Side-chain replacements in a nanobody against an archaeal copper ATPase

The target, from an archaeal putative copper-exporting P-type ATPase A, has the sequence: MSKIKLTIEGMHCASCASNVERAVKKVRGVKDVTVSLMTNKCFVEMENADKEEIKKAVSKVGYKVVEVEE

The starting binder, a nanobody of 125 residues, has the sequence: QVQLVESGGGLVQAGGSLRLSCAASGRTDITFAMGWFRQAPGKEREFVAAIRLIDGSTYYADSVKGRFTISRDNAKNTVYLQMNSLKPEDTAVYYCAAMVLVTSRLAEEEYYAYWGQGTQVTVSS

Predicted complex (target, then binder):
């Protein structure tokens, strides 16, 4: 189990954050997702997940990953 | 900055019913979920029920499934807990809580940032 933290621009309401959570949770290998509007962070617990697929998932729902921390 | 006001607590005989209400105000645009927790004297506070405000999905502790129903009125920013078939074991202070984090862990109290004052429910034998 590994963890990453994404910083995401463009989330302004609970629906925005929910869209991100839902999109990231669908990526293969993602086990848990928590999204904080207050800090603009998305916390991902994963097992053999591709970080680039996670970034793509966020982009597809209309938001931008500006930082990834392991 | 979400304020929560509970109402509807009281004294009821076993087998009876009560309906609790929790009205939310302030930054309700960032509120992802609302839930109910309860604390009996001498016990840890425990999860009762939660509802996701964006889609209405509900979650219940095993001890209340089939007896309690959580519901919402988004226009009033209010959630309700309908408590049926009450037992003396349901006696507790019931707290409304609001979650501004988006997570699947709706039963974990550490994820709830805002809490009401609590309302007493007492179920007599």
């Amino acid at each position: 189990m590994s963890k990453i933290k994404l910083t995401i621009e463009g989330m302004h309401c609970a629906s925005c954050a929910s869209n991100v959570e839902r999109a990231v949770k669908k990526v293969r290998g993602v086990k848990d997702v928590t999204v904080s509007l207050m800090t603009n962070k998305c916390f991902v617990e994963m097992e053999n997940a591709d970080k680039e697929e996670i970034k793509k998932a966020v982009s597809k729902v209309g938001y931008k990953v500006v930082e990834v921390e392991e | 900055q979400v304020q929560l006001v509970e109402s509807g607590g009281g004294l009821v005989q076993a087998g009876g019913s009560l309906r609790l209400s929790c009205a939310a105000s302030g930054r309700t645009d960032i509120t992802f979920a609302m839930g109910w927790f309860r604390q009996a004297p001498g016990k840890e506070r425990e999860f009762v029920a939660a509802i996701r405000l964006i889609d209405g999905s509900t979650y219940y502790a095993d001890s209340v499934k089939g007896r309690f129903t959580i519901s919402r009125d988004n226009a009033k920013n209010t959630v309700y807990l309908q408590m049926n078939s009450l037992k003396p074991e349901d006696t507790a202070v019931y707290y409304c809580a609001a979650m501004v984090l988006v997570t699947s862990r709706l039963a974990e109290e550490e994820y709830y940032a805002y809490w009401g004052q609590g309302t007493q429910v007492t179920v007599s034998s």

The site on the target combines a helix bearing Ala14, Ala17, Ser18 and Glu21, a strand running through Asp32, Thr34, Val35 and Ser36, and Glu45 on another strand. Loops contribute His12, Cys13, Leu37 and Met38. The binder, numbered sequentially along its chain, meets this surface chiefly through CDR3 residues 101 to 105, with CDR1 touching Ala14 and Leu37.

All structures and binding effects here are computed predictions, not experimental measurements. Each variant is made from, and compared with, the best design so far, called the working design.

The S104T variant's predicted affinity sinks below that of the starting design. Binder Ser104 hydrogen-bonds to target Asp32. Threonine keeps the hydroxyl, but its added methyl group may crowd the loop. No reliable binding mode emerges to test that idea.

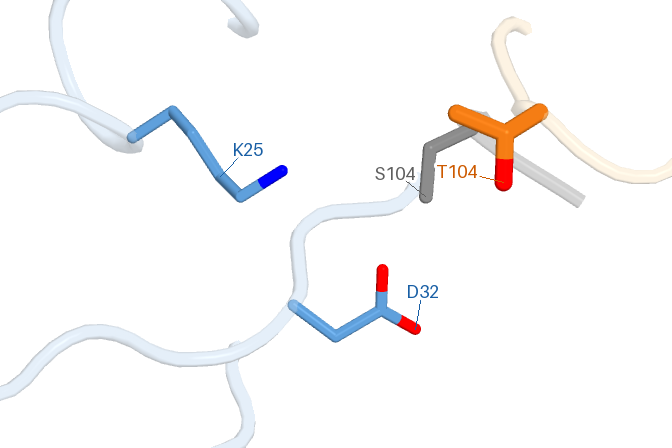
S104T beside target Lys25 and Asp32, with the old side chain gray, the new one orange and target residues blue. Only one of the repeated predictions is pictured each time, with dashes for its possible hydrogen bonds; the text counts only contacts that most of the models share.

Introduced into the working design, T103Y produces a large predicted loss in binding. Binder Thr103 both packs against and hydrogen-bonds to target Thr34. Tyrosine holds its hydroxyl much farther out, on a ring that may not fit against the strand, and the variant cannot be placed with confidence.

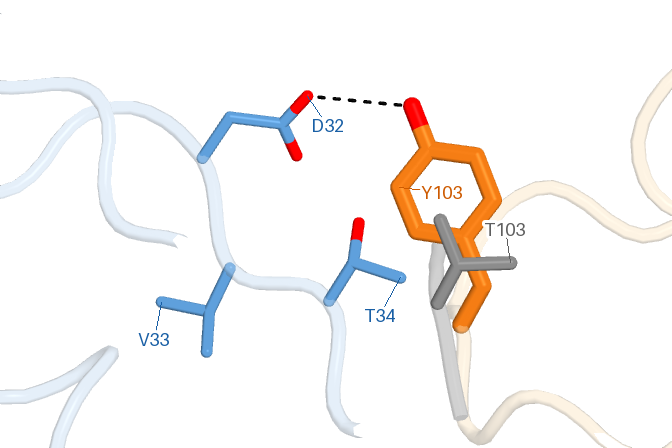
T103Y with target Asp32, Val33 and Thr34.

Modelled engagement of the target by T103I/S104Y/R105P wanes sharply. These CDR3 replacements remove the groups that hydrogen-bond to target Thr34 and Asp32, along with the arginine that forms salt bridges to Asp32 and Glu45. The complex becomes uncertain, and no single replacement can be blamed.

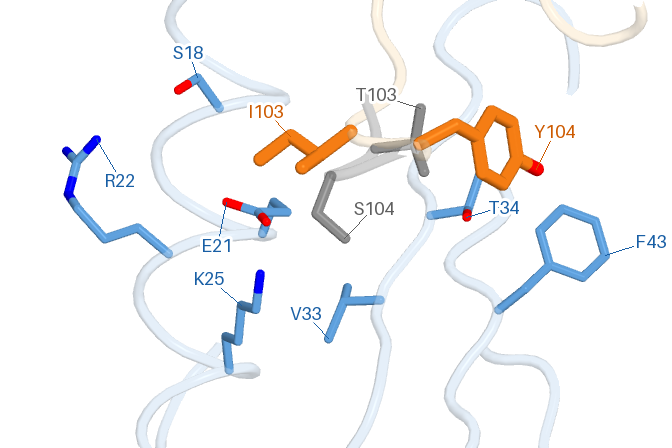
S104Y and T103I, with the variant laid onto the earlier design's pose, near target Glu21, Lys25 and Thr34.

Our model suggests that V102Y hinders recognition of the target. Binder Val102 nestles against Ala17, Ser18 and Glu21 of the target helix while its backbone hydrogen-bonds to Val35 of the strand. A tyrosine ring is probably too large for this space, although the variant gives no dependable structure.

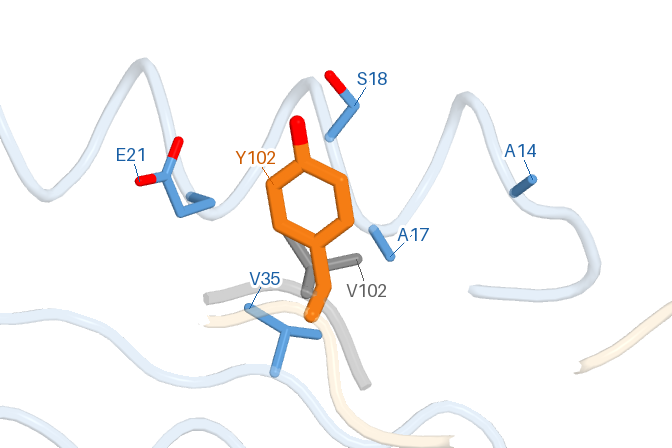
V102Y among target Ala17, Ser18, Glu21 and Val35.

The I30L/V102F/S104H variant's computed affinity decreases greatly. It alters the CDR1 side chain resting on target Leu37, puts another ring against the helix and replaces the serine bonded to Asp32. Crowding at binder position 102 is plausible, but the placement is unresolved and the effects cannot be separated.

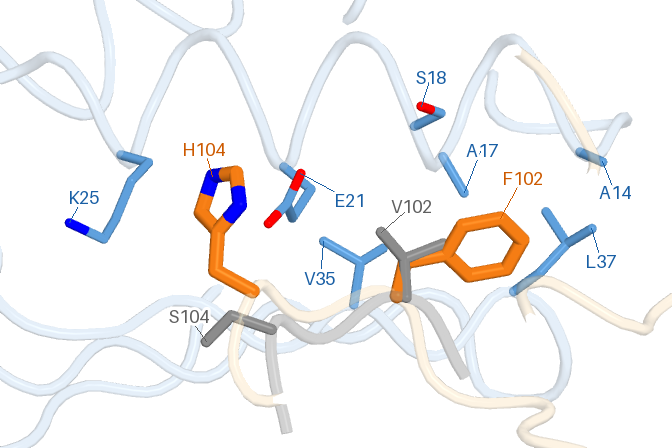
V102F and S104H near target Ala17, Ser18, Glu21 and Lys25.

The predicted affinity of S104R rises above that of the working design. The binder gives up serine's hydrogen bond to target Asp32, and arginine reaches the helix instead, packing against Glu21 and Lys25 and forming a salt bridge with Glu21. That pairing apparently outweighs the nearby positive charge of Lys25. S104R is carried forward.

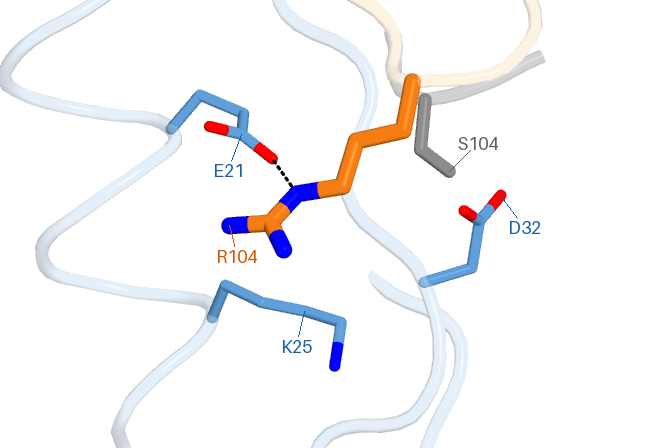
S104R with target Glu21, Lys25 and Asp32.

Placed in this new working design, R105A causes a steep drop in predicted binding. Binder Arg105 here forms a salt bridge with target Asp32, which alanine has neither the charge nor the reach to maintain. No convincing complex remains, suggesting that Arg105 helps anchor the loop.

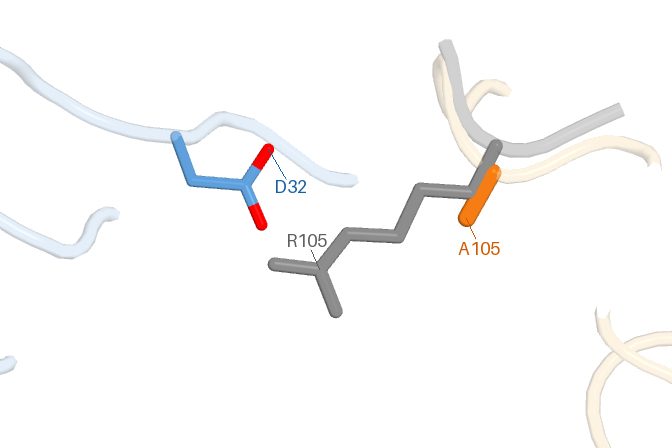
R105A opposite target Asp32.

Engagement by the L101I/V102L/R105K variant is computed to weaken greatly. Binder Ile101 and Leu102 keep their predecessors' contacts, Lys105 pairs with both Asp32 and Glu45, and Phe32 gains packing on target Ala14, Ala17 and Leu37. However, binder Asp29 loses its backbone hydrogen bond to Ala14. CDR1 may have shifted unfavorably, but the contacts do not readily explain so large a loss.

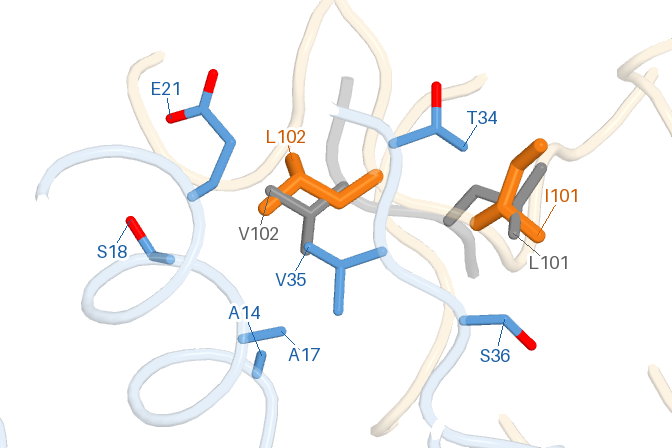
V102L and L101I beside target Ala17, Ser18, Glu21, Thr34 and Ser36.

The model suggests that T31D severely hinders recognition. Threonine and aspartate alike only graze target Ala14 from this CDR1 position, yet the backbone bond between binder Asp29 and Ala14 again disappears. A second negative charge so close to Asp29 may unsettle the loop.

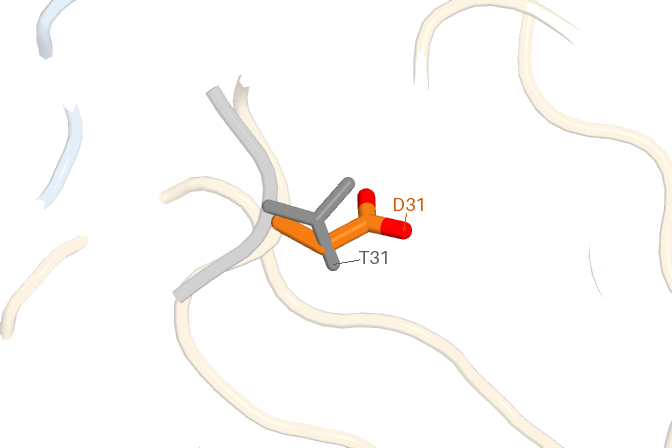
T31D, with no target residue close enough to be drawn.

The L101T variant's expected affinity increases. Binder Leu101 packs on target Thr34 and Ser36, whereas threonine only brushes Thr34, Val35 and Ser36. Meanwhile, binder Val100 gains packing on Met38. A smaller, polar side chain may suit these hydroxyl-bearing strand residues and let the loop settle closer. L101T joins S104R in the working design.

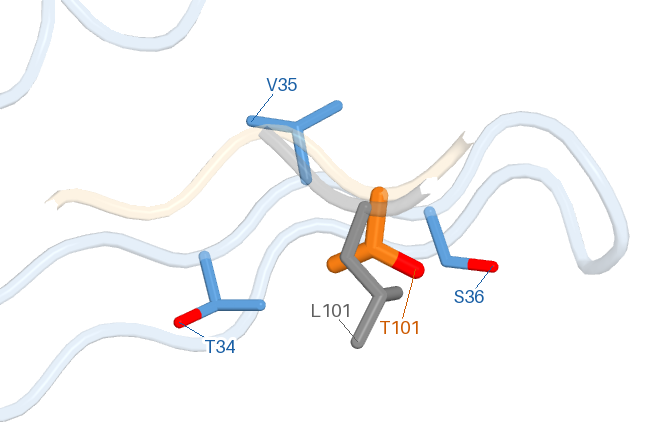
L101T over target Thr34, Val35 and Ser36.

With V102W, predicted affinity falls far below that of the working design. No credible binding mode survives the exchange of the binder's compact valine for tryptophan. As with tyrosine, the likely cause is too little room between the target helix and Val35.

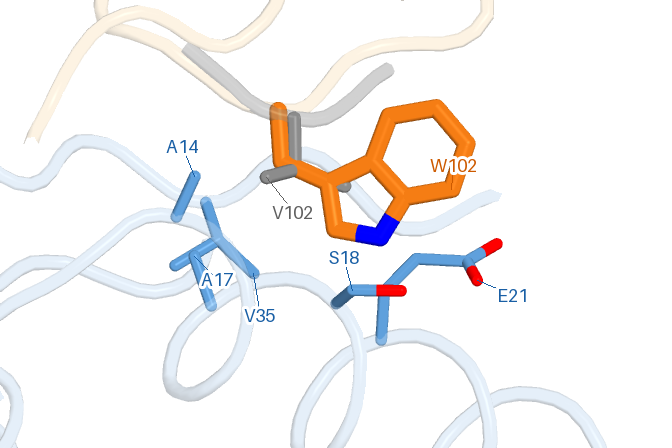
V102W among target Ala17, Ser18, Glu21 and Val35.

Introducing F32Y/R104S/E108R produces a loss in computed binding. Binder Tyr32 skims target Ala14 but no longer Ser18, and position 108 makes no lasting contact with either charge. Ser104 barely reaches Asp32 and forfeits arginine's salt bridge to Glu21 and packing on Lys25. The result agrees with the earlier gain from S104R, though the other replacements may contribute.

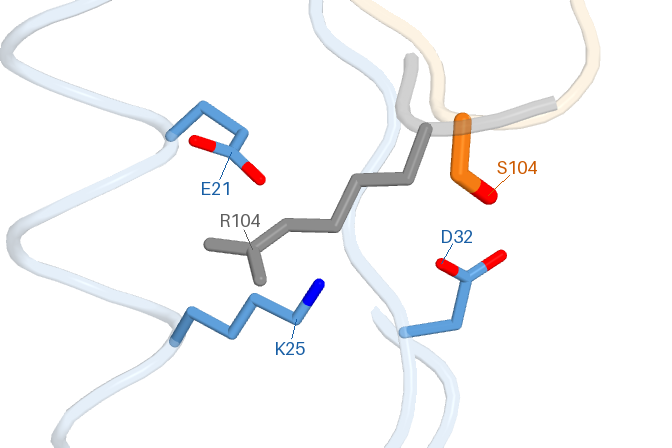
R104S with target Glu21, Lys25 and Asp32.

Predicted engagement by I54Y/V102S/R104Y declines steeply. The binder gains a ring in CDR2, where Ile54 lightly touches target Ser18, and loses both the nonpolar valine against the helix and the charge paired with Glu21. Either loss could matter, but the variant's position on the target is too uncertain to tell.

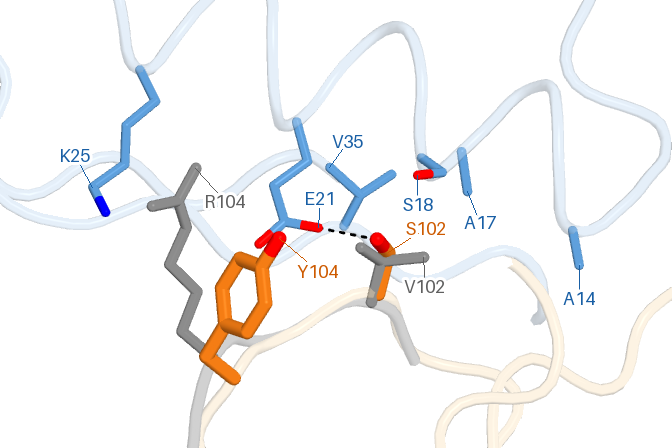
V102S and R104Y near target Ala17, Ser18, Glu21 and Lys25.

Our model suggests that I30L/T31I/V100P enhances recognition. Binder Pro100 keeps the packing on target Met38 and adds a backbone hydrogen bond to Leu37, presumably through its carbonyl, since proline has no amide hydrogen. Leu30 trades firm packing on Leu37 for light contact with His12, Cys13, Ala14 and Leu37, while position 31 still just grazes Ala14. Binder Asp29 now packs on Cys13, and Thr101 on Ser36. Proline may steady CDR3, but the credit belongs to the set, and all three replacements are carried forward.

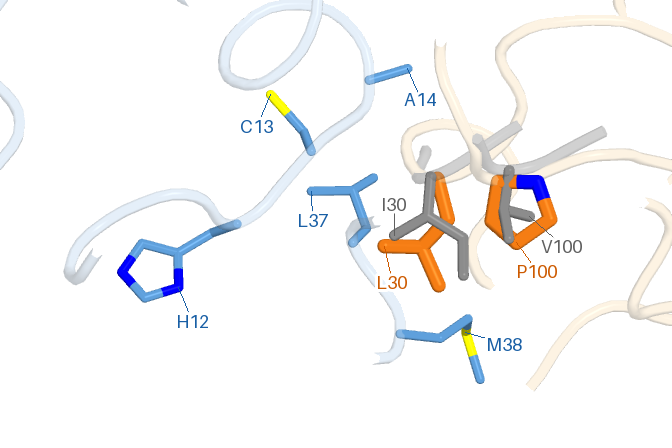
V100P and I30L beside target His12, Cys13, Ala14, Leu37 and Met38.

The L30I/T101L/Y111L variant's modelled affinity decreases sharply. Binder Leu101 regains its packing on target Thr34, but Leu111 loses the contact that tyrosine makes there, and Ile30 only brushes Met38. Binder Arg27 loses its hydrogen bond to the His12 backbone, and Asp29 lets go of Cys13 and Ala14. New contacts, including a salt bridge from binder Arg52 to Glu21, apparently cannot compensate for the loosened CDR1.

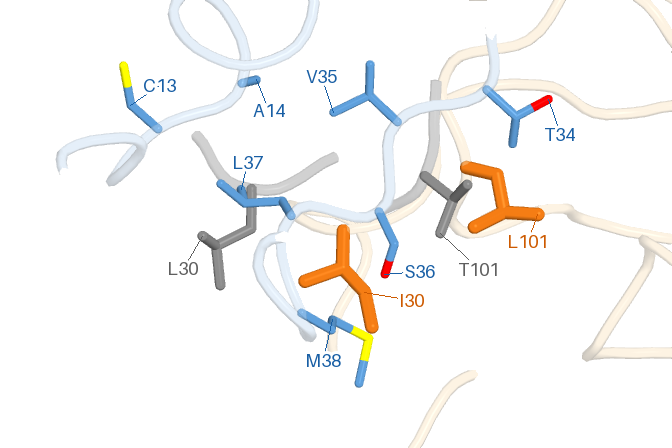
T101L and L30I near target Thr34, Ser36, Leu37 and Met38.

The predicted affinity of F32E drops well below that of the working design. Binder Phe32 barely meets target Ala14 and Ser18, whereas glutamate packs on Ala14 and hydrogen-bonds to Ser18. These added contacts do not explain the outcome. The cost may lie in partly burying a charge, or in removing a ring that supports the binder's loops.

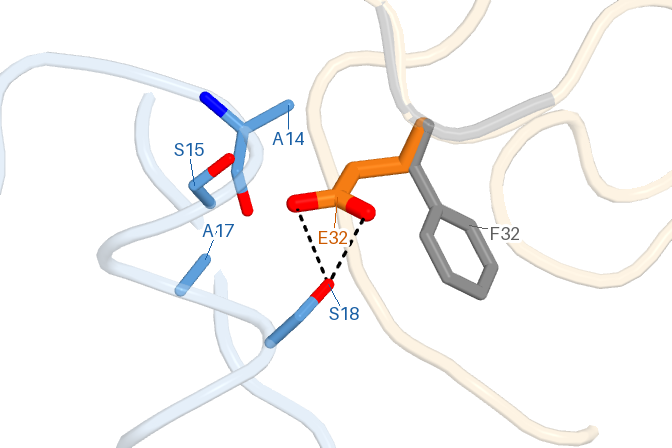
F32E beside target Ala14, Ser15, Ala17 and Ser18.

Introduced alone, F32Y produces essentially no change in predicted binding. Tyrosine keeps the ring and the same light contact with target Ala14 and Ser18, and the working design retains phenylalanine. This tolerance suggests that the loss with F32Y/R104S/E108R arose from the other replacements, although that background differed.

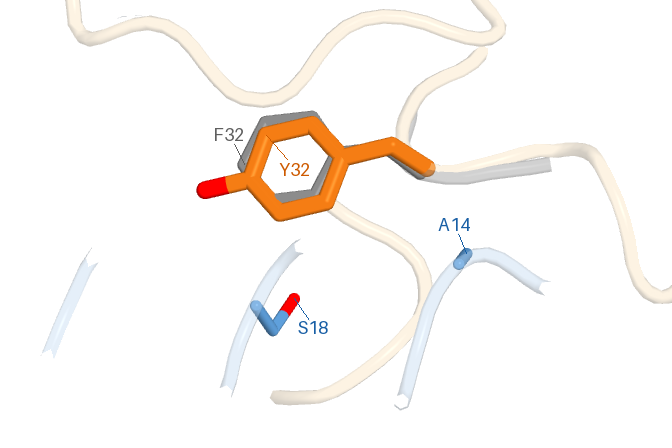
F32Y beside target Ala14 and Ser18.

The best design overall therefore carries I30L/T31I/V100P/L101T/S104R. It has a confidently modelled interface and is predicted to bind far better than the starting nanobody.

Its sequence is: QVQLVESGGGLVQAGGSLRLSCAASGRTDLIFAMGWFRQAPGKEREFVAAIRLIDGSTYYADSVKGRFTISRDNAKNTVYLQMNSLKPEDTAVYYCAAMPTVTRRLAEEEYYAYWGQGTQVTVSS

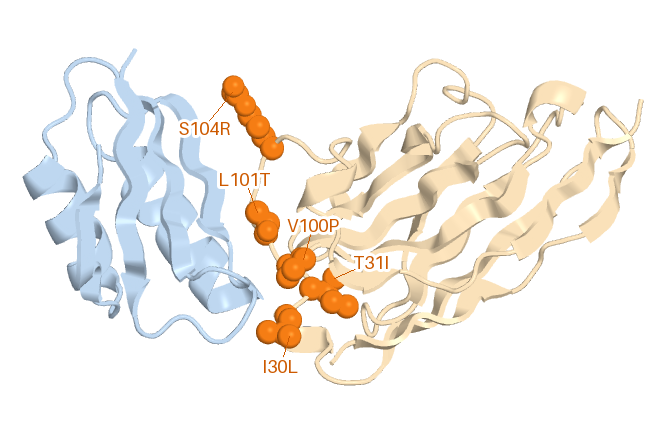
The whole final complex, with the target pale blue, the binder pale orange and side chains that differ from the start as orange spheres.

For this target, the predictions favor a CDR3 that lies along the exposed strand, with backbone hydrogen bonds from binder Pro100 to Leu37 and from Val102 to Val35. Position 102 is best served by compact, nonpolar valine against the helix. Threonines at 101 and 103 suit target Ser36 and Thr34, and binder Tyr111 adds packing on Thr34. Long, positive side chains at 104 and 105 complement the target's acidic residues. In the final model Arg104 pairs with Asp32, rather than Glu21 as earlier, and Arg105 with Glu45, so charge and reach may matter more than a particular partner.

In CDR1, the predictions favor keeping Arg27 bonded to the backbone of target His12, Asp29 against Cys13 and Ala14, and an aromatic ring at binder position 32. They disfavor large rings at 102 or 103, acidic side chains at 31 or 32, removal of the charge at 105, and changes that break the backbone bond to Ala14, even when new contacts appear elsewhere.